The target is the mitosis protein Dim1 from Hamiltosporidium, and the sequence shown may be only one domain of it. Dim1 proteins are best known as small components of the splicing machinery.

Target: MENSILELKNSSEINQKIKNENKKLVVINFGHTDTFLYQHYNEIFKDLKFKLSLFIDFYNCQIPNVRELIQNLDLYDDVNIMCFYRQKHIKIDFSTGNNTKINFYIKSKEELIDIFTLMFKEAVKGKNIVLIPTDHTYNKFSEIN

The site joins two surfaces. One runs from target D47 through F50 and K51 into the loop L52, S53, L54 and F55. The other is a helical face with I113, D114, T117, F120 and K121. N3 and K23 lie at the edges. The site therefore mixes exposed greasy side chains with several lysines, and a few acids sit close by.

The binder is an antibody Fv, a VH paired with a VL, and its residues are numbered sequentially along each chain.

Starting design: VH: QVQLQESGPGLVAPSQSLSITCTVSGFSLTNYDVNWVRQPPGKGLEWLGMIDEDGSTGYNSALKSRLSISKDNSKSQVFLKMNSLHTDDTARYYCAREDSNSFDYWGQGTTLTVSS VL: DIVLTQSPASLSASVGETVTITCRASGNIGLRVAWYQQKQGKSPQLLVYYMDILADGVPSRFSGSGSGTQYSLKINSLQPEDFGSYYCQHLSDYSSTFGGGTKLEIK

Folding the sequences together gives this model.
């Protein structure tokens, strides 16, 4: 039995998944295998991929395998969770100045479910930037773990 | 193909116990929650309980004292047990897979008649 | 526990009409509402989940809406194959409840 998140190994595979998916939100965890945050989101995605499979697909991607994408996707953080819908990058606005990705620690699986559900619903309406309500807050300086 | 199939005794006397088996295929019980629902003849749907991927359970509060749900992941089977049967427990019993806060696949159901 | 009150209990309408079925929750249930269609002698089938997302293969004449405690399923341009019973549902982590159902009859 395999409960694993499919790893996209190059930019061609990423483009194929984004291009060929017309109904679901595509969520990609860009990072490095040995980092805490990458593995944290990988474990959450393993749980969520069966709970949200009607409208979301989850993937992993090792940044060393897609060095040509680093500048264009701003892949300079320890974790870079990015959402795509119908070939468009759907930006995530946490009211912190970063509106392209999740690049910080979110502990709550339930909060992530709410975030991704909102991302999907707004993307279906044609939004390219989704404002996350203030009760979903992150402050990098407040997280010790 | 995702499938769920219920099997049970059909006819049971009052005060005895019911055991119904839901056999699943096309998905793993370690990945999906399974729920039980019944429908008395001519009436609506009534949720009975569920078992999650880790084996944790939840039950309809009105029936909780009589219900037990368990599973065997290796056999792809979920079990519903109900004690102290009444004629009011006569219904069609369904199992259903949970995905995205909804039940996306249902079995065909199996009919239980409780009659003396 | 959350109670779902569904109305009307039954309804007759002609082909081509628009109908609305409502579901009232005893407390705020947010987006965690689903709708099912059950044709006579068959298992329920998912129509709508997360309040307003159509399940795959469901015709666009179906739509869900609502917020807080008031939810609706709307069927535009009613077709003969739409007759049957309809149920709303709320699902939380370890609990669920169904509305009482609405029987839709086509003239």
């Amino acid at each position: 039995m395999e409960n694993s998140i499919l790893e996209l190994k190059n930019s061609s595979e990423i483009n194929q998944k984004i291009k060929n998916e017309n109904k679901k939100l595509v969520v990609i965890n860009f990072g490095h295998t040995d980092t805490f945050l990458y593995q944290h989101y990988n474990e959450i995605f393993k749980d969520l991929k069966f709970k949200l499979s009607l409208f979301i697909d989850f993937y992993n991607c090792q940044i060393p395998n897609v060095r040509e994408l680093i500048q264009n996707l701003d892949l300079y953080d320890d974790v870079n969770i990015m959402c795509f819908y119908r070939q468009k990058h759907i930006k995530i606005d946490f009211s912190t100045g970063n509106n392209t990705k999740i690049n910080f620690y979110i502990k709550s699986k339930e909060e992530l479910i709410d975030i991704f559900t909102l991302m999907f619903k707004e993307a279906v309406k044609g939004k390219n930037i989704v404002l996350i309500p203030t009760d979903h807050t992150y402050n990098k300086f407040s997280e010790i773990n | 193909q995702v499938q769920l199939q219920e099997s049970g005794p059909g006819l049971v006397a009052p005060s005895q116990s019911l055991s119904i088996t839901c056999t699943v295929s096309g998905f793993s019980l370690t990945n999906y929650d399974v729920n039980w629902v019944r429908q008395p003849p001519g009436k609506g749907l009534e949720w009975l309980g569920m078992i999650d991927e880790d084996g944790s359970t939840g039950y309809n509060s009105a029936l909780k004292s009589r219900l037990s749900i368990s599973k065997d992941n290796s056999k792809s089977q979920v079990f519903l047990k109900m004690n102290s049967l009444h004629t009011d427990d006569t219904a069609r019993y369904y199992c259903a897979r949970e995905d995205s806060n909804s039940f996306d696949y249902w079995g065909q159901g199996t009919t239980l008649t409780v009659s003396s | 526990d959350i109670v779902l009150t569904q109305s009307p209990a039954s309804l007759s309408a002609s082909v081509g009409e628009t109908v609305t079925i409502t579901c009232r929750a005893s407390g705020n249930i947010g987006l965690r509402v689903a709708w099912y269609q059950q044709k006579q002698g068959k298992s329920p089938q998912l129509l709508v989940y997360y309040m307003d997302i159509l399940a795959d293969g469901v015709p666009s004449r179906f739509s869900g809406s609502g917020s807080g405690t008031q939810y609706s399923l709307k069927i535009n341009s009613l077709q003969p194959e739409d007759f049957g019973s309809y149920y709303c549902q709320h699902l939380s982590d370890y609990s669920s409840t169904f509305g009482g159902g609405t029987k839709l009859e086509i003239k």

Every structure and every binding effect described here is computed; none has been measured.

In the starting model, VH Y32 and N31 rest against target F50, while VH D33 and E53 form salt bridges with K51. VH D99, S100 and D104 meet the S53 to F55 loop. On the other chain, VL Y49 and Y50 cover F55, D52 pairs with K121, I53 touches F120 and K121, and D56 pairs with K23. Each mutant below is compared with the best design so far, which at first is this one.

The first mutant carries one replacement, S100D in VH. Owing to S100D, the complex is predicted to weaken greatly. S100 sits in CDR-H3, where it hydrogen-bonds with the backbone of target K51 and lies against L54 and F55. With D100 the model finds no placement it can trust, so there are no new contacts to compare. A likely reason is size: D is bulkier than S in a closely packed spot. The starting design stays the best so far.

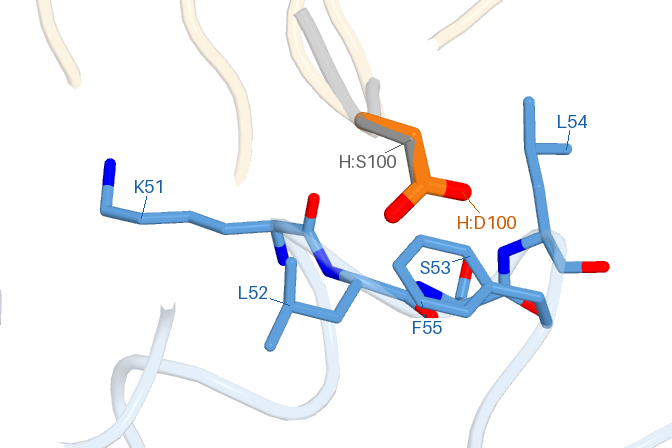
VH S100D, old side chain gray and new one orange, drawn on the earlier design's pose with target K51, L52, S53, L54 and F55 in blue. These views use one predicted model apiece and draw its polar contacts as dashes; a bond that most other predictions lack is treated as absent in the text.

Next comes Y49F in VL, at a framework position. Predicted affinity after Y49F stands above that of the best design so far. The Y49 side chain hydrogen-bonds to the backbone of target L54 and its ring covers L54 and F55. F49 gives up that bond but keeps the ring contacts. Nearby, the VH S100 side chain now bonds to the L54 backbone and VL I53 reaches F55, though VL L31 loses its touch on K121. Perhaps a purely greasy ring simply suits L54 and F55 better than one carrying a hydroxyl. Y49F is carried forward.

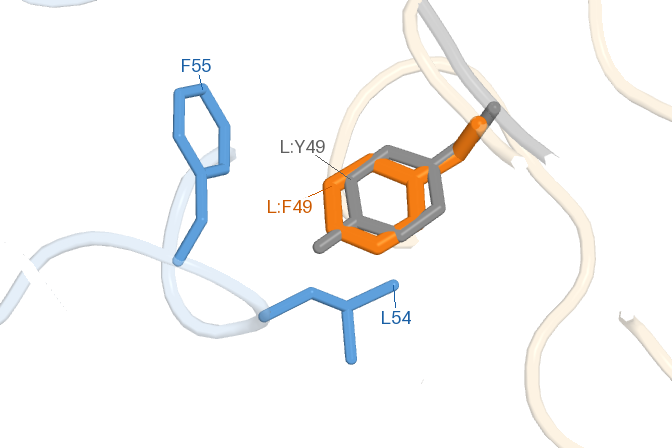
VL Y49F beside target L54 and F55.

The same position is then changed again, with F49L in VL. Predicted affinity for the target after F49L: greatly reduced. F49 lays its ring on target L54 and F55, and with L49 the model no longer settles on a credible arrangement. L is still greasy, so the missing aromatic ring is the probable cause. F49 stays.

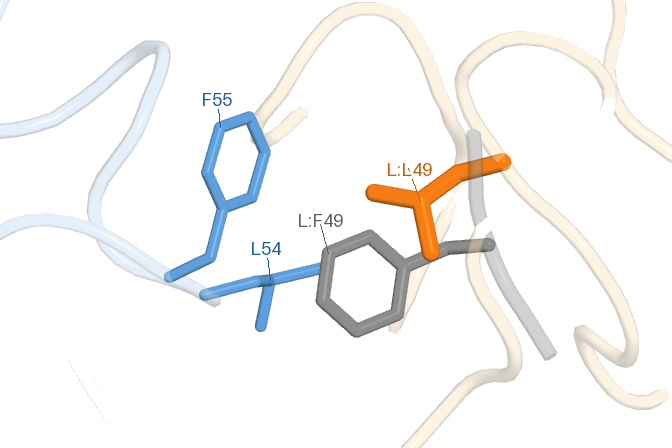
VL F49L beside target L54 and F55.

The following mutant combines three replacements: Y32H and S102N in VH, and F49I in VL. The binder carrying them is predicted to fall far short of the best design so far. Before the change, VH Y32 contacts target F50, VH S102 only grazes L54, and VL F49 covers L54 and F55. Afterwards no reliable pose remains. The loss of the ring at VL 49 could be enough, given what F49L does, but the three changes are not separated here. None is kept.

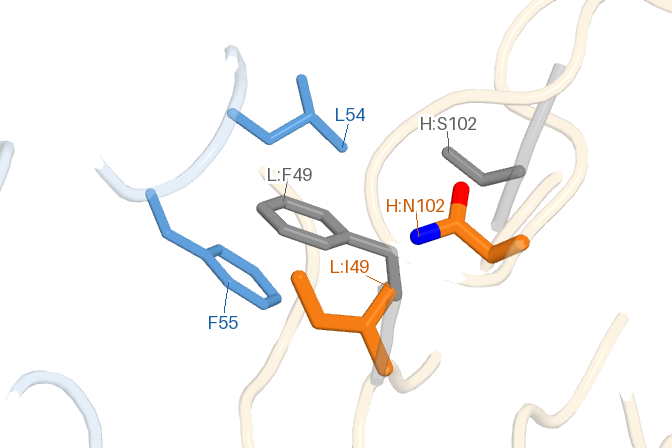
VL F49I and VH S102N near target L54 and F55.

In the next mutant, N31 in CDR-H1 of VH becomes D. With N31D present, the binder's hold on the target is predicted to stay about the same. N31 lies against target F50, and D31 does too. The two side chains are nearly equal in size, which may be why the contact survives the added charge. N31 remains in the best design so far.

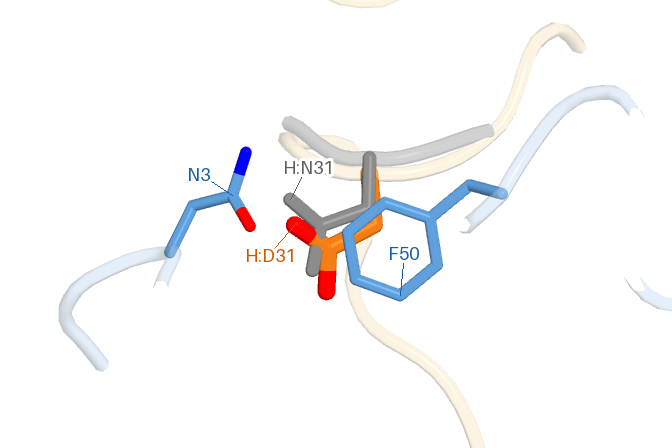
VH N31D near target N3 and F50.

Another triple mutant brings together E53D in VH with Y50F and I53V in VL. Its affinity probably sinks below that of the best design so far, according to the prediction. VH D53 keeps both the salt bridge to target K51 and the uneasy closeness to D47. VL F50 still touches F55 and keeps its backbone bond to K121, but trades contact with L52 for contact with T117. VL V53 holds on to F120 while losing F55 and K121. VH D33 regains a salt bridge with K51, yet the S100 side chain drops its bond to the K51 backbone. The smaller V may simply cover less surface, but no single replacement can be blamed. All three are set aside.

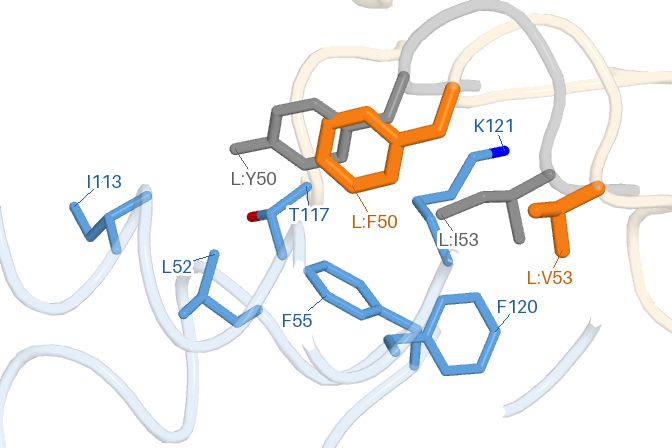
VL Y50F and I53V near target L52, F55, I113, T117, F120 and K121.

Now VH Y32, in CDR-H1, becomes P. Owing to Y32P, the complex is predicted to weaken greatly. Y32 rests its ring on target F50, whereas P32 has no steady contact with the target, and neighboring VH D99 also loses its packing against S53. The lost aromatic contact with F50 is the likely reason. Y32 is retained.

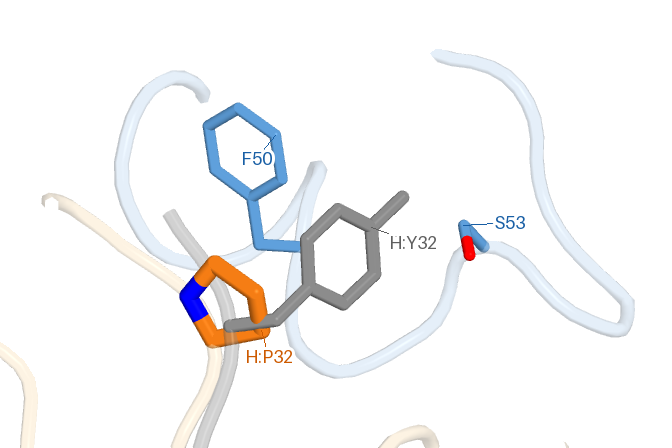
VH Y32P near target F50 and S53.

At position 53 of VH, in CDR-H2, E gives way to Q. Predicted affinity after E53Q stands below that of the best design so far. E53 forms a salt bridge with target K51 while sitting near D47, which has the same charge. Q53 removes that repulsion and hydrogen-bonds to D47, but the salt bridge is gone. The attraction to K51 seems to be worth more than the relief beside D47. E53 stays.

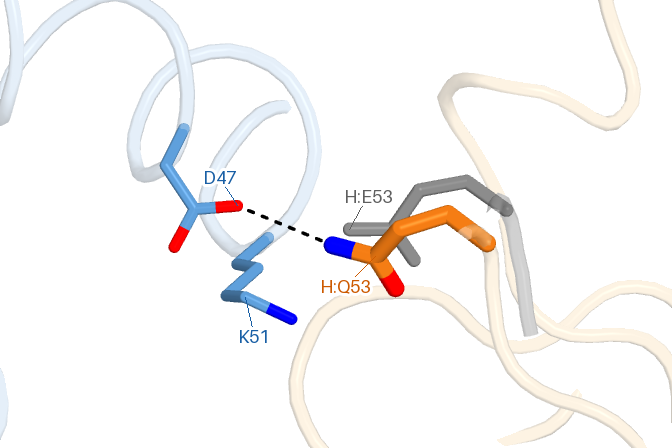
VH E53Q near target D47 and K51.

The next replacement is D52F in CDR-L2 of VL. Predicted affinity for the target after D52F: greatly reduced. D52 makes a salt bridge with target K121, and with F52 the model cannot place the complex with confidence. F has no charge to offer the lysine, which probably matters here. D52 is kept.

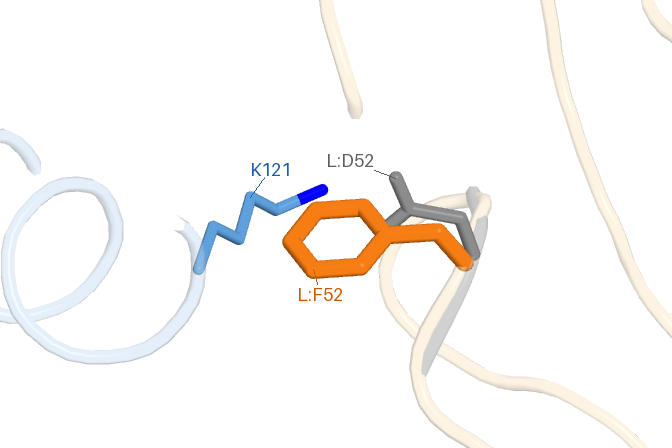
VL D52F beside target K121, drawn on the earlier design's pose.

G30, in CDR-L1 of VL, then becomes K. The binder carrying G30K is predicted to outperform the best design so far. Neither G30 nor K30 has a steady contact with the target. Elsewhere, VL D52 adds packing against K121 to its salt bridge, while the VH S100 side chain loses its bond to the K51 backbone. These small shifts do not clearly explain the gain. G30K is carried forward.

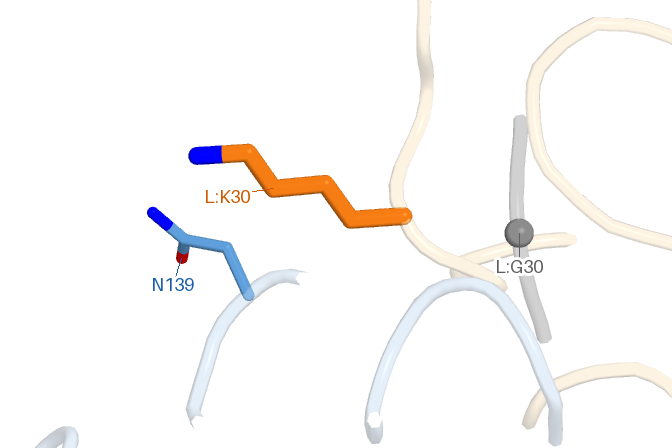
VL G30K, with target N139 as the nearest residue drawn.

VH S100 is tested again, this time as S100I. With S100I present, the binder's hold on the target is predicted to loosen greatly. S100 shares a backbone bond with target K51, its side chain bonds to the backbone of L54, and it lies against L54 and F55. With I100 no dependable pose is found. I is greasy where D is charged, yet both are bulkier than S, so crowding again fits the result. S100 remains.

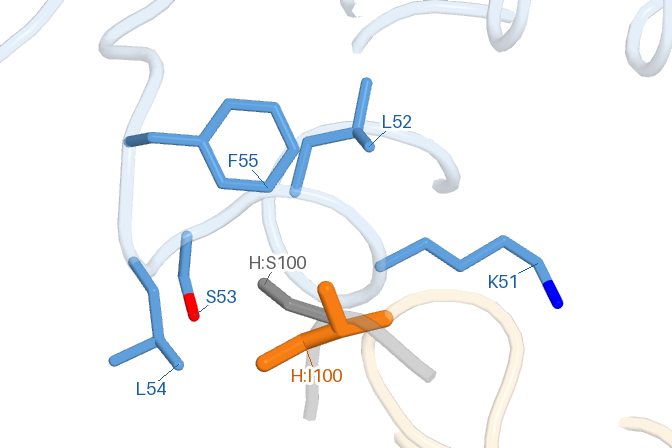
VH S100I near target K51, L52, S53, L54 and F55.

The next mutant carries D93E in CDR-L3 of VL. Its predicted affinity probably stays about level with that of the best design so far. Neither D93 nor E93 has a steady contact with the target. VL R32 gains a salt bridge with target E110 and the VH S100 side chain again bonds to the K51 backbone, but no overall gain is predicted. D and E carry the same charge, so a small effect away from the contact surface is unsurprising. D93 stays for now.

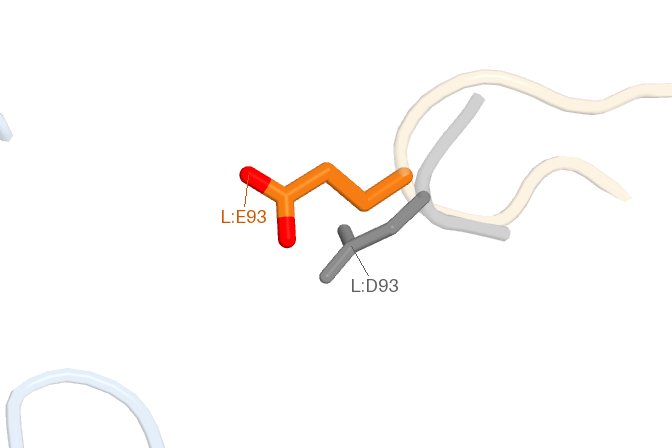
VL D93E, with no target residue close enough to be drawn.

D93E returns in a VL triple mutant, together with L31G and M51E. Owing to L31G, M51E and D93E together, the complex is predicted to strengthen. L31 and M51 each brush target K121 only lightly. G31 makes no steady contact, whereas E51 forms a salt bridge with K121, and position 93 still touches nothing. A new opposite charge facing the lysine is an attractive explanation. D93E alone changes little, but L31G and M51E are not tested apart, so the credit stays shared. All three are carried forward.

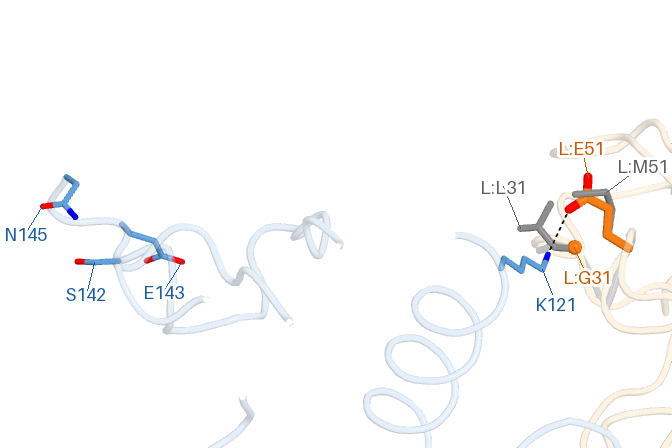
VL M51E and L31G near target K121, S142, E143 and N145.

In CDR-H3 of VH, D99 is next replaced by M. Predicted affinity after D99M stands far below that of the best design so far. The D99 side chain hydrogen-bonds to target S53, including its backbone, and lies against S53 and L54. With M99 no trustworthy pose emerges. M is similar in reach but cannot replace those polar bonds, which is the likely problem. D99 is kept.

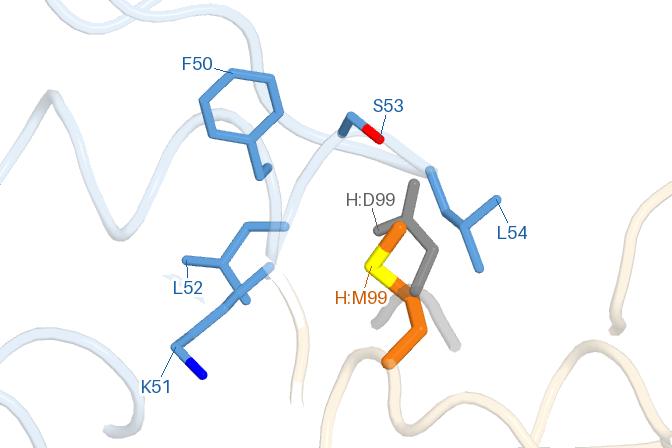
VH D99M near target F50, K51, L52, S53 and L54.

Three replacements follow together: N31L and S102A in VH, and Y50Q in VL. Predicted affinity for the target after this combination: greatly reduced. VH L31 keeps target F50 and adds N3, while A102 loses a faint touch on L54. VL Q50 keeps F55 and its backbone bond to K121 but loses L52 and T117. Losing the aromatic ring at VL 50 may be costly, though the combination does not prove it. None is kept.

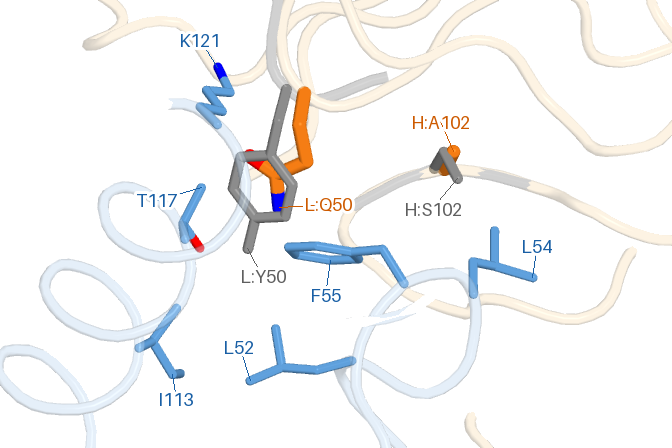
VL Y50Q and VH S102A near target L52, L54, F55, I113, T117 and K121.

The next mutant places an aromatic residue at the edge of the site, with N31F in VH. The binder carrying N31F is predicted to roughly match the best design so far. F31 keeps the contact with target F50 and adds one with N3, just as L31 does. The extra contact brings no predicted benefit, perhaps because this edge adds little to binding. N31 stays.

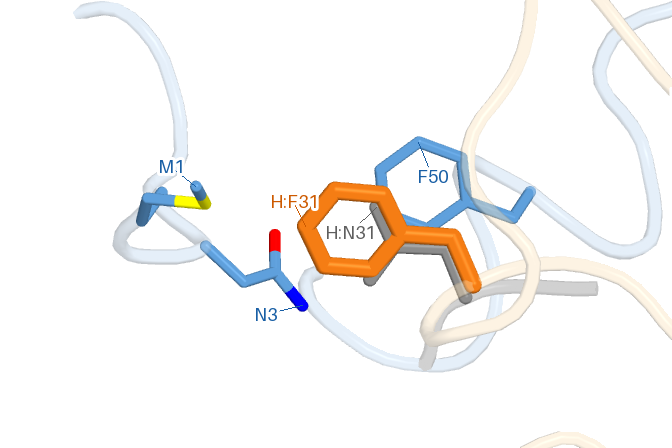
VH N31F near target M1, N3 and F50.

The overall best is therefore the starting design with five VL replacements: Y49F, G30K, L31G, M51E and D93E. Its affinity is predicted to be far above that of the starting design.

Final design: VH: QVQLQESGPGLVAPSQSLSITCTVSGFSLTNYDVNWVRQPPGKGLEWLGMIDEDGSTGYNSALKSRLSISKDNSKSQVFLKMNSLHTDDTARYYCAREDSNSFDYWGQGTTLTVSS VL: DIVLTQSPASLSASVGETVTITCRASGNIKGRVAWYQQKQGKSPQLLVFYEDILADGVPSRFSGSGSGTQYSLKINSLQPEDFGSYYCQHLSEYSSTFGGGTKLEIK

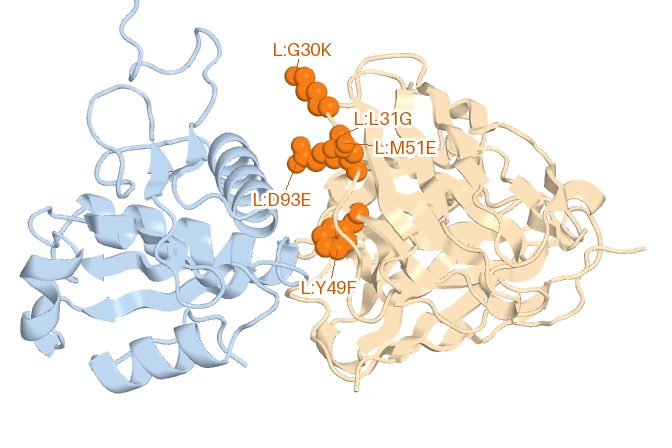
The whole final complex, target pale blue and binder pale orange, with the side chains that differ from the start as orange spheres.

What does this target want from a binder? For the greasy loop at L54 and F55, the predictions favor an aromatic side chain at VL 49, with F ahead of Y and L far behind. Beside it, VH 100 calls for a small residue such as S, since both D and I fail. VH 99 appears to need a polar side chain that can bond to S53; D does this and M does not. Against F50, the ring of VH Y32 looks important and P is a poor substitute, while VH 31 accepts N, D or F with little change.

The lysines favor acids. E at VH 53 serves K51 better than Q does, and D at VL 52 suits K121 where F does not. E at VL 51 probably adds to the hold on K121, although it was only tried in company. Y at VL 50 and I at VL 53 are also sensible to keep, but the evidence there comes only from combined changes. K at VL 30 is favored without a clear contact to explain it, and VL 93 seems indifferent to D or E. Above all, the predictions advise against crowding VH 100, stripping the rings from VL 49 or VH 32, and removing the acids that face K51 and K121.